# Tuning a nanobody against a Pseudomonas DUF1493 protein

The target, a DUF1493 family protein from Pseudomonas: MILASSLPDTELMKQLIELLDDEIGLPEHKSVGLHTAINLDLGCDGKDASELMEALEERFILDLVDFDPYRYFEPEGFDVFAKRRTKVRSRKVALTIGMLYQAIRQKHWNTAELERLVEKRV

The starting nanobody: QVQLQESGGGLVQPGGSLRLSCAASGDTIGDYINGWYRQAPGHQRELVAVKTVGNVEFYTESVKGRFTISRDNARKMVYLQMNSLKPEDTAVYYCNAAPKLRSRYDTNRDEYWGQGTQVTVSS

Backbone model:
Amino acid sequence: MILASSLPDTELMKQLIELLDDEIGLPEHKSVGLHTAINLDLGCDGKDASELMEALEERFILDLVDFDPYRYFEPEGFDVFAKRRTKVRSRKVALTIGMLYQAIRQKHWNTAELERLVEKRV
Amino acid sequence: QVQLQESGGGLVQPGGSLRLSCAASGDTIGDYINGWYRQAPGHQRELVAVKTVGNVEFYTESVKGRFTISRDNARKMVYLQMNSLKPEDTAVYYCNAAPKLRSRYDTNRDEYWGQGTQVTVSS
């Protein structure tokens, strides 16, 4: 019995892409890559985003203590009314598949480190 | 249980095209995540493309726009169309089928690999 987060890097990426498809419901014939932003390119937001992050945390035992969902996603529902005047209209930072992959490999989210990785590799 | 066999490799000049085929026998391949990998001499095997159960496609950056993965469940075939080939695409290409991960524990790991087919891009 092997933890999912212990899979080889090549296997881990396949499982991440499959989980993204399951949770976001990506359209057929849509291609994605490491630079694809699930929020800005694919429109993942609100409840779908919260469910995705929960699935990632559960499936890969991902530490999300440093993860700020309002940096990447629009608030949903009642959060919009309570938080809108503070942050809702700021530009969202891209949350890429590459960032998710690296976070899963290292088993925790680190905002500055992951965002720097994307800037460097793209 | 799935057995995979690649074909369609060969020698091609830069800028050329090849279509790799992967024949599956046994279970239907539509219940598996399909992938193409490649390995050049002295390098680790790398992921090239993924086709999810839901038909979403992933491509590594070096092949995006040039390679296309496709799947025909009725014929139990997976394909990799490779266009605009470059010398750096030279490698052994492997077809892969893996089940969806069902939990944080990988207790049902029936990942399957083909034997590989050589692609050589040289002028």
């Amino acid at each position: 019995m092997i933890l999912a987060s212990s899979l080889p890097d090549t296997e881990l990426m396949k499982q991440l892409i499959e989980l993204l498809d399951d949770e976001i419901g990506l359209p057929e014939h849509k291609s994605v890559g490491l630079h694809t932003a699930i929020n800005l390119d694919l429109g993942c937001d609100g409840k779908d985003a919260s469910e995705l992050m929960e699935a990632l945390e559960e499936r890969f035992i991902l530490d999300l203590v440093d993860f700020d969902p309002y940096r990447y996603f629009e608030p949903e529902g009642f959060d919009v009314f309570a938080k809108r005047r503070t942050k809702v209209r700021s530009r969202k930072v891209a949350l890429t598949i590459g960032m998710l992959y690296q976070a899963i490999r290292q088993k925790h989210w680190n905002t500055a480190e992951l965002e720097r990785l994307v800037e460097k590799r793209v | 249980q799935v057995q995979l066999q690649e074909s369609g490799g060969g020698l091609v000049q830069p800028g050329g095209s090849l279509r790799l085929s992967c024949a599956a026998s046994g279970d239907t391949i539509g219940d598996y995540i399909n992938g193409w990998y490649r390995q050049a001499p002295g390098h680790q095997r790398e992921l090239v493309a993924v086709k999810t159960v839901g038909n979403v496609e992933f491509y590594t950056e070096s092949v995006k726009g040039r390679f296309t993965i496709s799947r025909d469940n009725a014929r139990k075939m997976v394909y990799l169309q490779m266009n605009s080939l470059k010398p750096e695409d030279t490698a052994v290409y492997y077809c892969n089928a893996a089940p969806k991960l069902r939990s944080r524990y990988d207790t049902n790991r029936d990942e399957y690999w083909g034997q590989g087919t050589q692609v050589t891009v040289s002028s």

The site combines a charged helical face (target Glu11, Lys14, Glu18, Asp21, Asp22), a hydrophobic patch around Met13 and Ile17, the loop from Leu26 to Thr36, and another helix bearing Glu58 and Arg59.

All structures here are predicted, and each binding outcome is computed from them rather than measured. Numbering runs sequentially along each chain. Mutations are always in the binder and are made on the current lead, initially the starting nanobody.

## 1. F58L/Y105R

Q: Binder Phe58 in CDR2 rests against target Met13, Ile17 and Val32 to Leu34, while Tyr105 in CDR3 touches target Met1 and Leu3. What does F58L/Y105R do?

A: Predicted binding is sharply reduced, and no reliable complex emerges. Leucine may underfill the hydrophobic patch, though this mutant cannot separate the mutations.

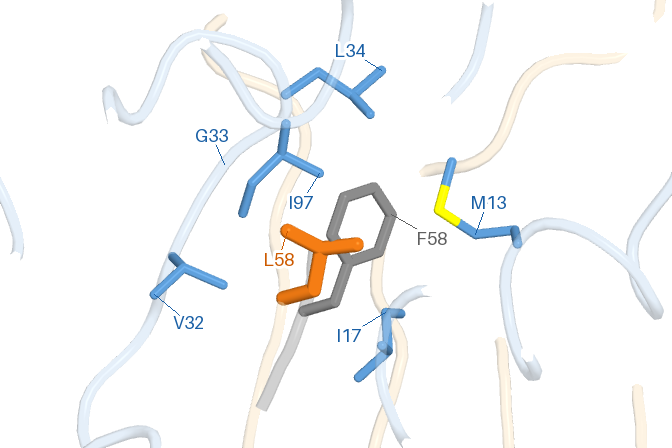
F58L near target Met13, Ile17 and Val32, with the old side chain gray, the new one orange and target residues blue. In every panel, a dashed line is a polar contact in that particular model; the description keeps to bonds found in a majority of the models.

## 2. T52I/L101F

Q: Thr52 in CDR2 hydrogen-bonds to target Asp21, and Leu101 in CDR3 contacts target Ala4, Gln15 and Arg59. How does T52I/L101F fare?

A: Predicted binding is greatly reduced, with the binder's placement uncertain. Losing threonine's hydroxyl or adding phenylalanine's bulk could be responsible.

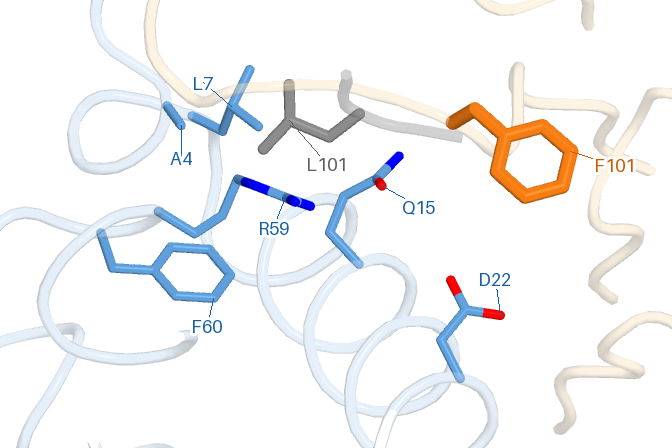
L101F overlaid on the lead's pose, near target Ala4, Gln15 and Arg59.

## 3. Y59W/N96T

Q: Tyr59 in CDR2 touches target Ser31 and pairs backbones with Val32, while Asn96 in CDR3 hydrogen-bonds to target Lys14. What follows from Y59W/N96T?

A: Predicted binding is essentially unchanged, so the lead stays. The pose shifts: binder Trp59 keeps the backbone bond, but Thr96 only grazes target Lys14. New CDR3 contacts may offset the losses.

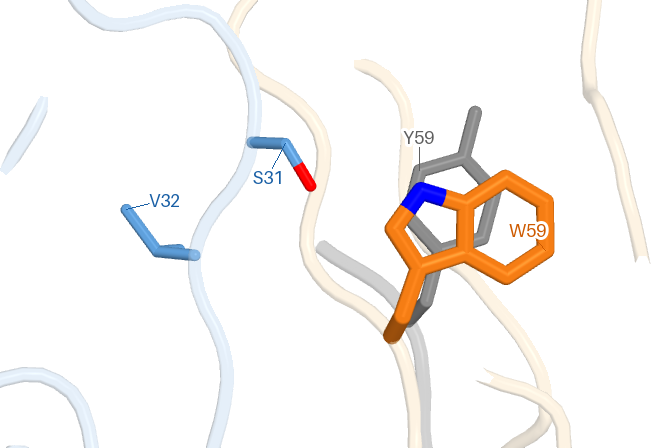
Y59W beside target Ser31 and Val32.

## 4. V50D/E57M

Q: In CDR2, Val50 leans on target Lys14, and Glu57 pairs backbones with target Lys30 and Val32. What about V50D/E57M?

A: The mutant's predicted binding is strongly reduced, and it has no dependable pose. Aspartate could attract lysine, but burying its charge may cost more than that attraction repays.

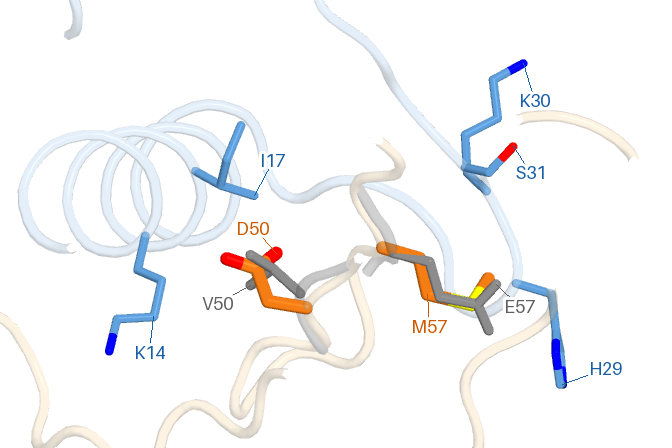
V50D/E57M overlaid on the lead's pose, near target Lys14, Ile17 and Ser31.

## 5. A98R/S103R

Q: In CDR3, Ala98 scarcely reaches target Glu11 and Lys14, and Ser103 brushes target Ala4 and Arg59. What happens with A98R/S103R?

A: Predicted binding is severely reduced, leaving no trustworthy complex. One or both arginines may be too large for their surroundings.

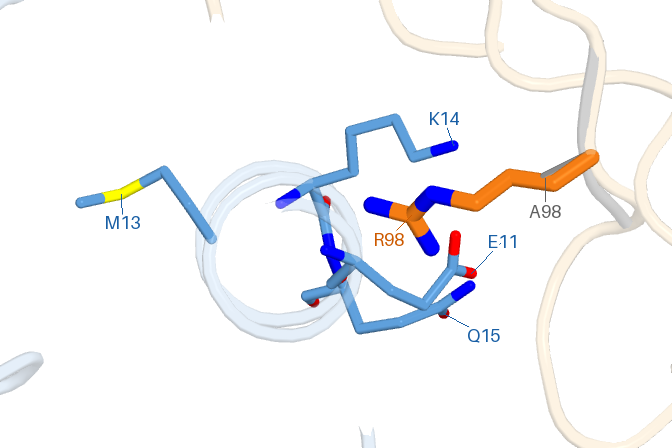
A98R overlaid on the lead's pose, near target Glu11 and Lys14.

## 6. E57I/E111Q

Q: Binder Glu57 lies against target Ser31. Glu111 in CDR3 forms a salt bridge with target Lys14 and sits near Glu11. How does E57I/E111Q compare?

A: Predicted binding is improved, and this mutant becomes the current lead. Binder Gln111 hydrogen-bonds to both target Glu11 and Lys14, plausibly relieving repulsion between acids. Binder Ile57 keeps the loop contacts. The pose shifts, adding a backbone bond from binder Asn55 to target His29 while Thr52 loses some packing. Neither mutation can be credited alone.

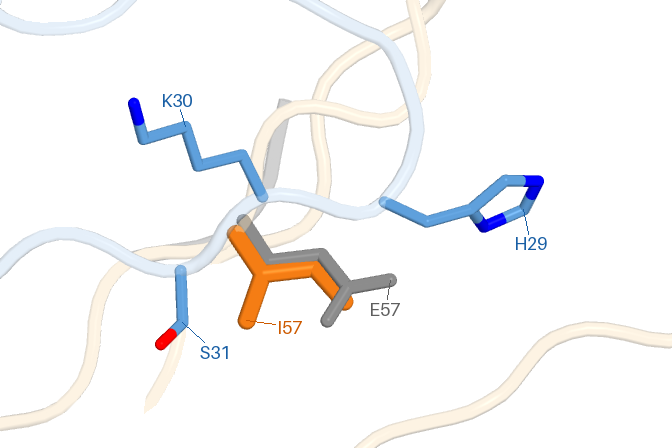
E57I beside target His29, Lys30 and Ser31.

## 7. I33L/V56L

Q: Ile33 in CDR1 touches target Glu18, and Val56 in CDR2 touches target Asp21 and Leu26. What comes of I33L/V56L?

A: This pair gives improved predicted binding and is carried forward. Binder Leu56 additionally reaches target Ile17, Leu20, Lys30 and Val32, while Leu33 adds target Lys14. The longer side chain at 56 probably fills the space between helix and loop better, although either mutation may contribute.

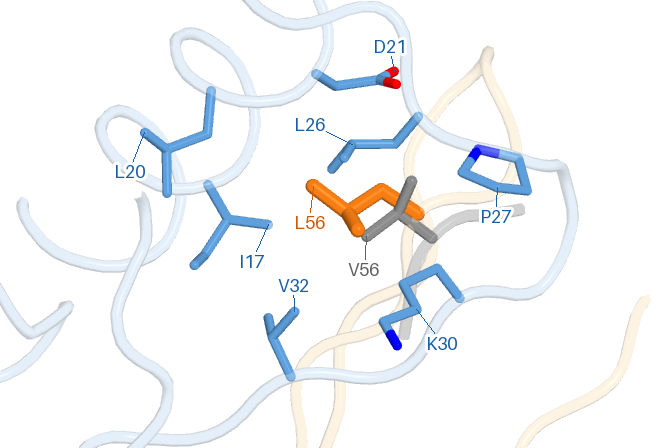
V56L among target Ile17, Leu20, Leu26 and Val32.

## 8. L56M/Y59R

Q: Binder Leu56 sits between the target's helix and loop, and Tyr59 lies against target Ser31. What does L56M/Y59R change?

A: Predicted binding is reduced. Binder Met56 loses target Lys30, and Leu33 loses target Lys14, although binder Arg59 hydrogen-bonds to target Ser31. Flexible methionine may fit less snugly than leucine, but arginine could share the blame.

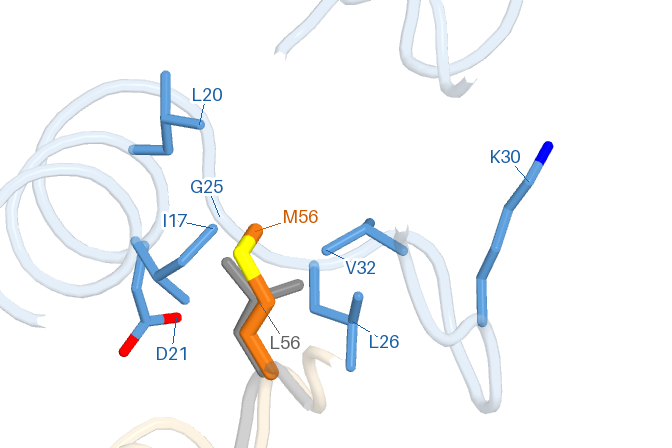
L56M among target Ile17, Leu20, Leu26 and Lys30.

## 9. L33M/K100Y

Q: Binder Leu33 contacts target Lys14 and Glu18, and Lys100 in CDR3 forms a salt bridge with target Asp22. How does L33M/K100Y do?

A: Predicted binding is heavily reduced, without a credible pose. Tyrosine cannot replace the charge pairing, which is one possible cause; altered packing at 33 is another.

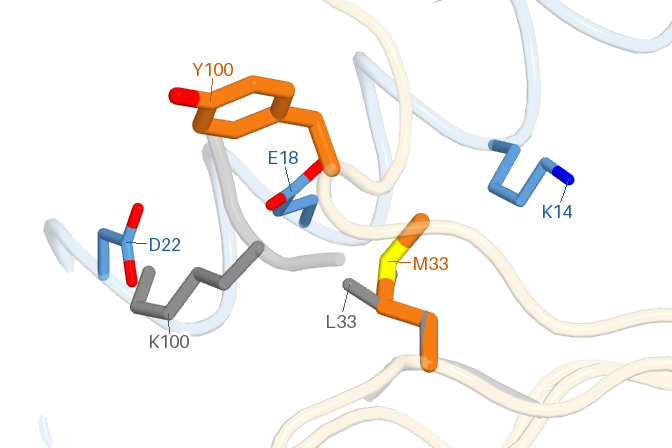
L33M/K100Y overlaid on the lead's pose, near target Lys14, Glu18 and Asp22.

## 10. N55G/P99D

Q: Asn55 in CDR2 touches target Glu28 and His29, while Pro99 in CDR3 has no stable partner. What is the effect of N55G/P99D?

A: With predicted binding about unchanged, the lead is retained. Binder Gly55 keeps the backbone bond to target His29, and Asp99 hardly meets target Glu18. Position 55 seems to work mainly through its backbone.

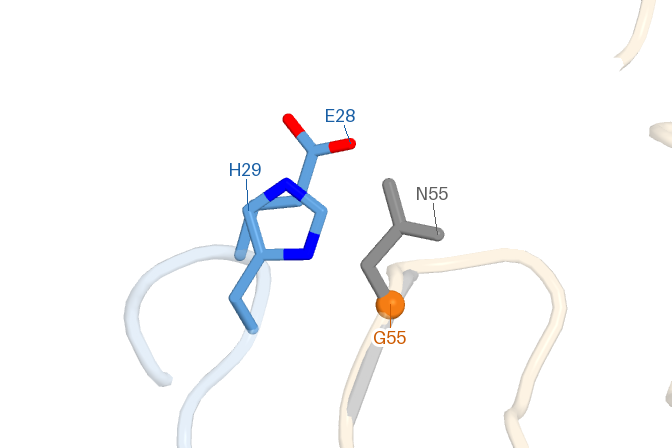
N55G beside target Glu28 and His29.

## 11. S103G/Y105R

Q: In the current lead, Ser103 bonds through its backbone to target Arg59, and Tyr105 rests on target Glu58. Where does S103G/Y105R land?

A: Predicted binding is roughly unchanged, and neither mutation is kept. Both contacts survive, suggesting that neither original side chain is essential. This points toward F58L as the problem in mutant 1, though that lead was different.

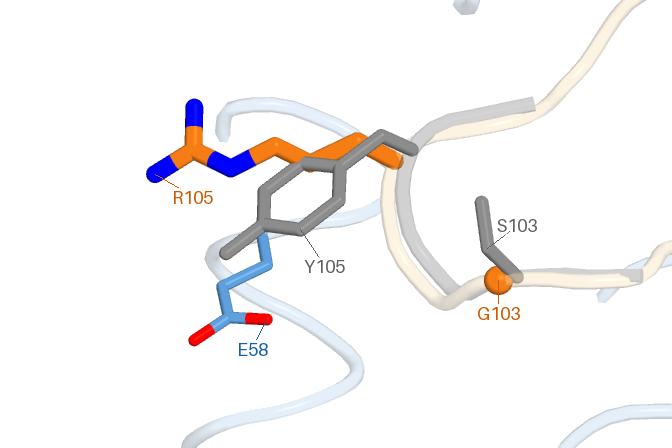
S103G/Y105R with target Glu58.

## 12. T52D/I57W

Q: Binder Thr52 touches target Ile17 and hydrogen-bonds to Asp21, while Ile57 runs along the target loop. What results from T52D/I57W?

A: Predicted binding is drastically reduced, and the binder cannot be placed reliably. Aspartate probably repels target Asp21, and tryptophan may crowd the loop. Like T52I, T52D removes a hydrogen-bond donor.

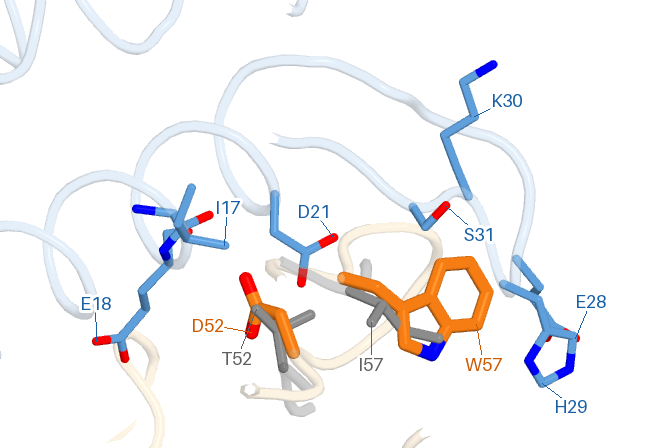
T52D/I57W overlaid on the lead's pose, near target Ile17, Asp21 and Ser31.

## 13. S103E/R109Y

Q: Binder Ser103 bonds to target Arg59, and Arg109 in CDR3 forms salt bridges with target Glu11 and Glu18. What does S103E/R109Y bring?

A: Predicted binding is greatly reduced. Binder Tyr109 hydrogen-bonds to target Glu11 and Lys14, Glu103 makes no lasting contact, and Arg104 loses its salt bridge to target Glu58. A less positive CDR3 likely suits this acidic surface poorly.

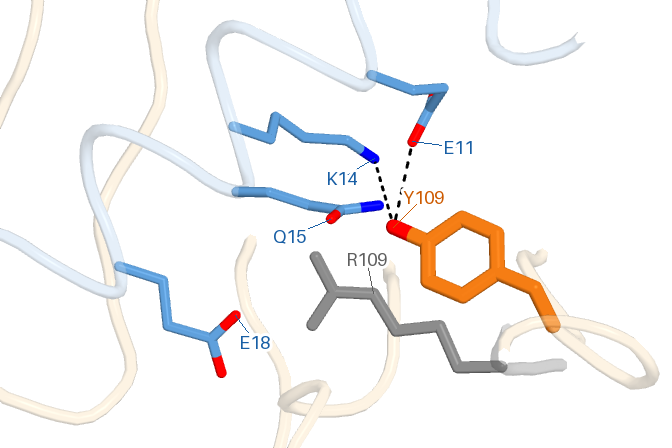
R109Y near target Glu11, Lys14 and Glu18.

## 14. L33A/S103L

Q: Binder Leu33 lies across target Lys14 and Glu18, and Ser103 adjoins target Arg59. How about L33A/S103L?

A: The result is sharply reduced predicted binding, with no convincing pose. Alanine may leave a gap. Alternatively, position 103 may need to stay small, since every mutant enlarging it fares badly.

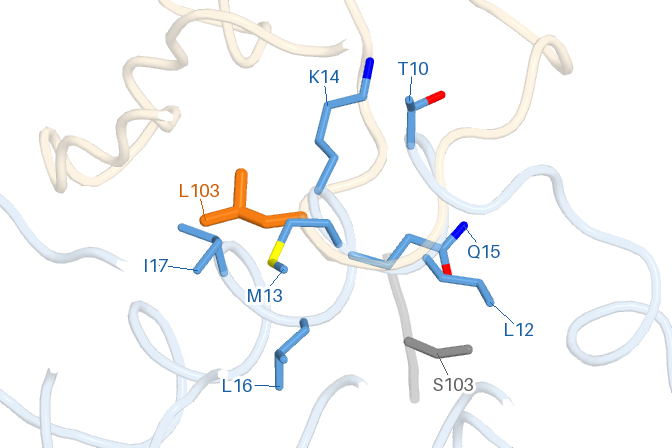
S103L overlaid on the lead's pose, with target Thr10 through Ile17.

## 15. L56N/D106W

Q: Binder Leu56 contacts target Ile17, Leu20, Leu26 and Val32, while Asp106 in CDR3 just skims target Arg59. What happens with L56N/D106W?

A: Predicted binding is strongly reduced, and the complex is too uncertain to interpret. Polar asparagine plausibly mismatches the hydrophobic pocket, though tryptophan could also disturb CDR3.

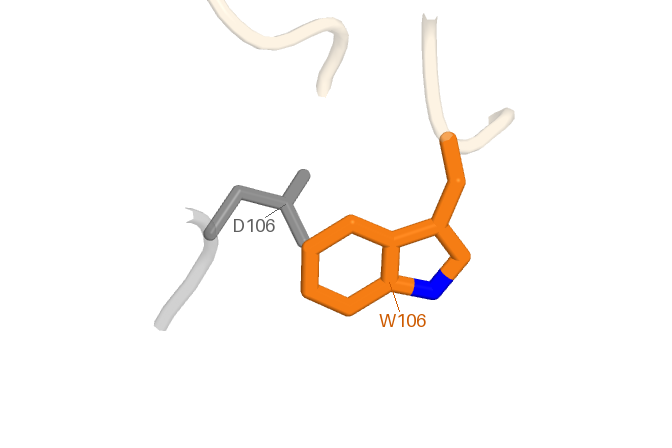
D106W overlaid on the lead's pose, with no target residue close enough to draw.

## 16. I57L/D106M

Q: Binder Ile57 touches target Ser31 and pairs backbones with Lys30 and Val32, while Asp106 grazes target Arg59. How does I57L/D106M fare?

A: Predicted binding is effectively unchanged, so the lead stands. Binder Leu57 preserves the backbone bonds and adds contact with target His29, while Met106 remains peripheral. Both positions appear to allow some variation.

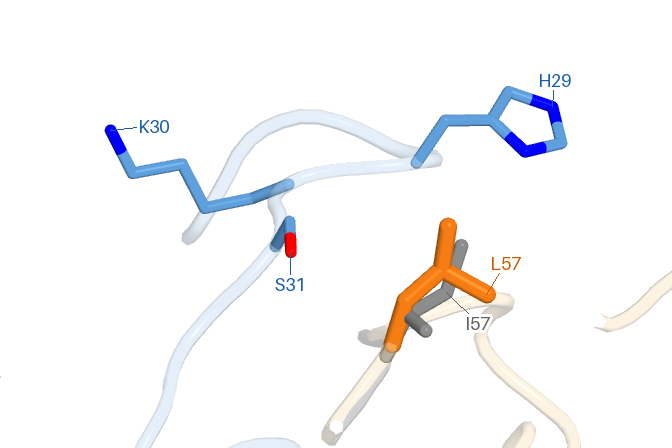
I57L beside target His29, Lys30 and Ser31.

## What this target wants

The best design is mutant 7, carrying I33L/V56L/E57I/E111Q, with a confidently modelled interface and predicted binding greatly improved over the start.

Its sequence: QVQLQESGGGLVQPGGSLRLSCAASGDTIGDYLNGWYRQAPGHQRELVAVKTVGNLIFYTESVKGRFTISRDNARKMVYLQMNSLKPEDTAVYYCNAAPKLRSRYDTNRDQYWGQGTQVTVSS

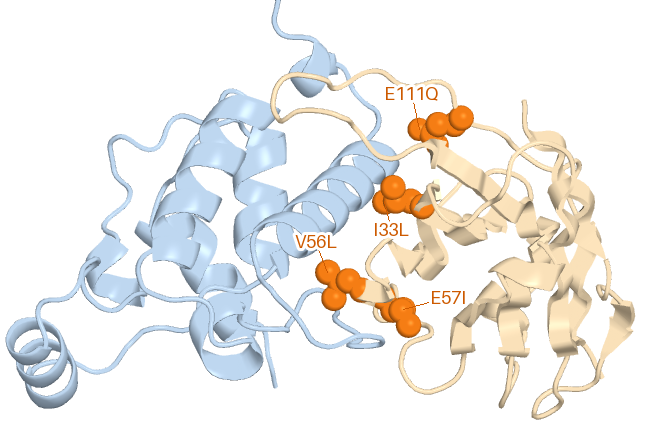
The final complex, with the target pale blue, the binder pale orange and the side chains of I33L/V56L/E57I/E111Q as orange spheres.

The predictions favor a CDR2 that pairs its backbone with the target loop through positions 55, 57 and 59, where side chains have some freedom. Binder Leu56 and Phe58 cover the hydrophobic surface around target Ile17 and Val32, Thr52 offers a hydroxyl to target Asp21, and Leu33 and Val50 lie against the helix.

In CDR3, they favor positive Lys100, Arg104 and Arg109 facing the target's acids, a small residue at 103, and neutral Gln111 between target Glu11 and Lys14.

They disfavor acids at binder positions 50 and 52, a polar residue at 56, smaller side chains at 33 and 58, and lost salt bridges at 100 and 109. Because every mutant pairs two mutations, these preferences for individual positions remain inferences.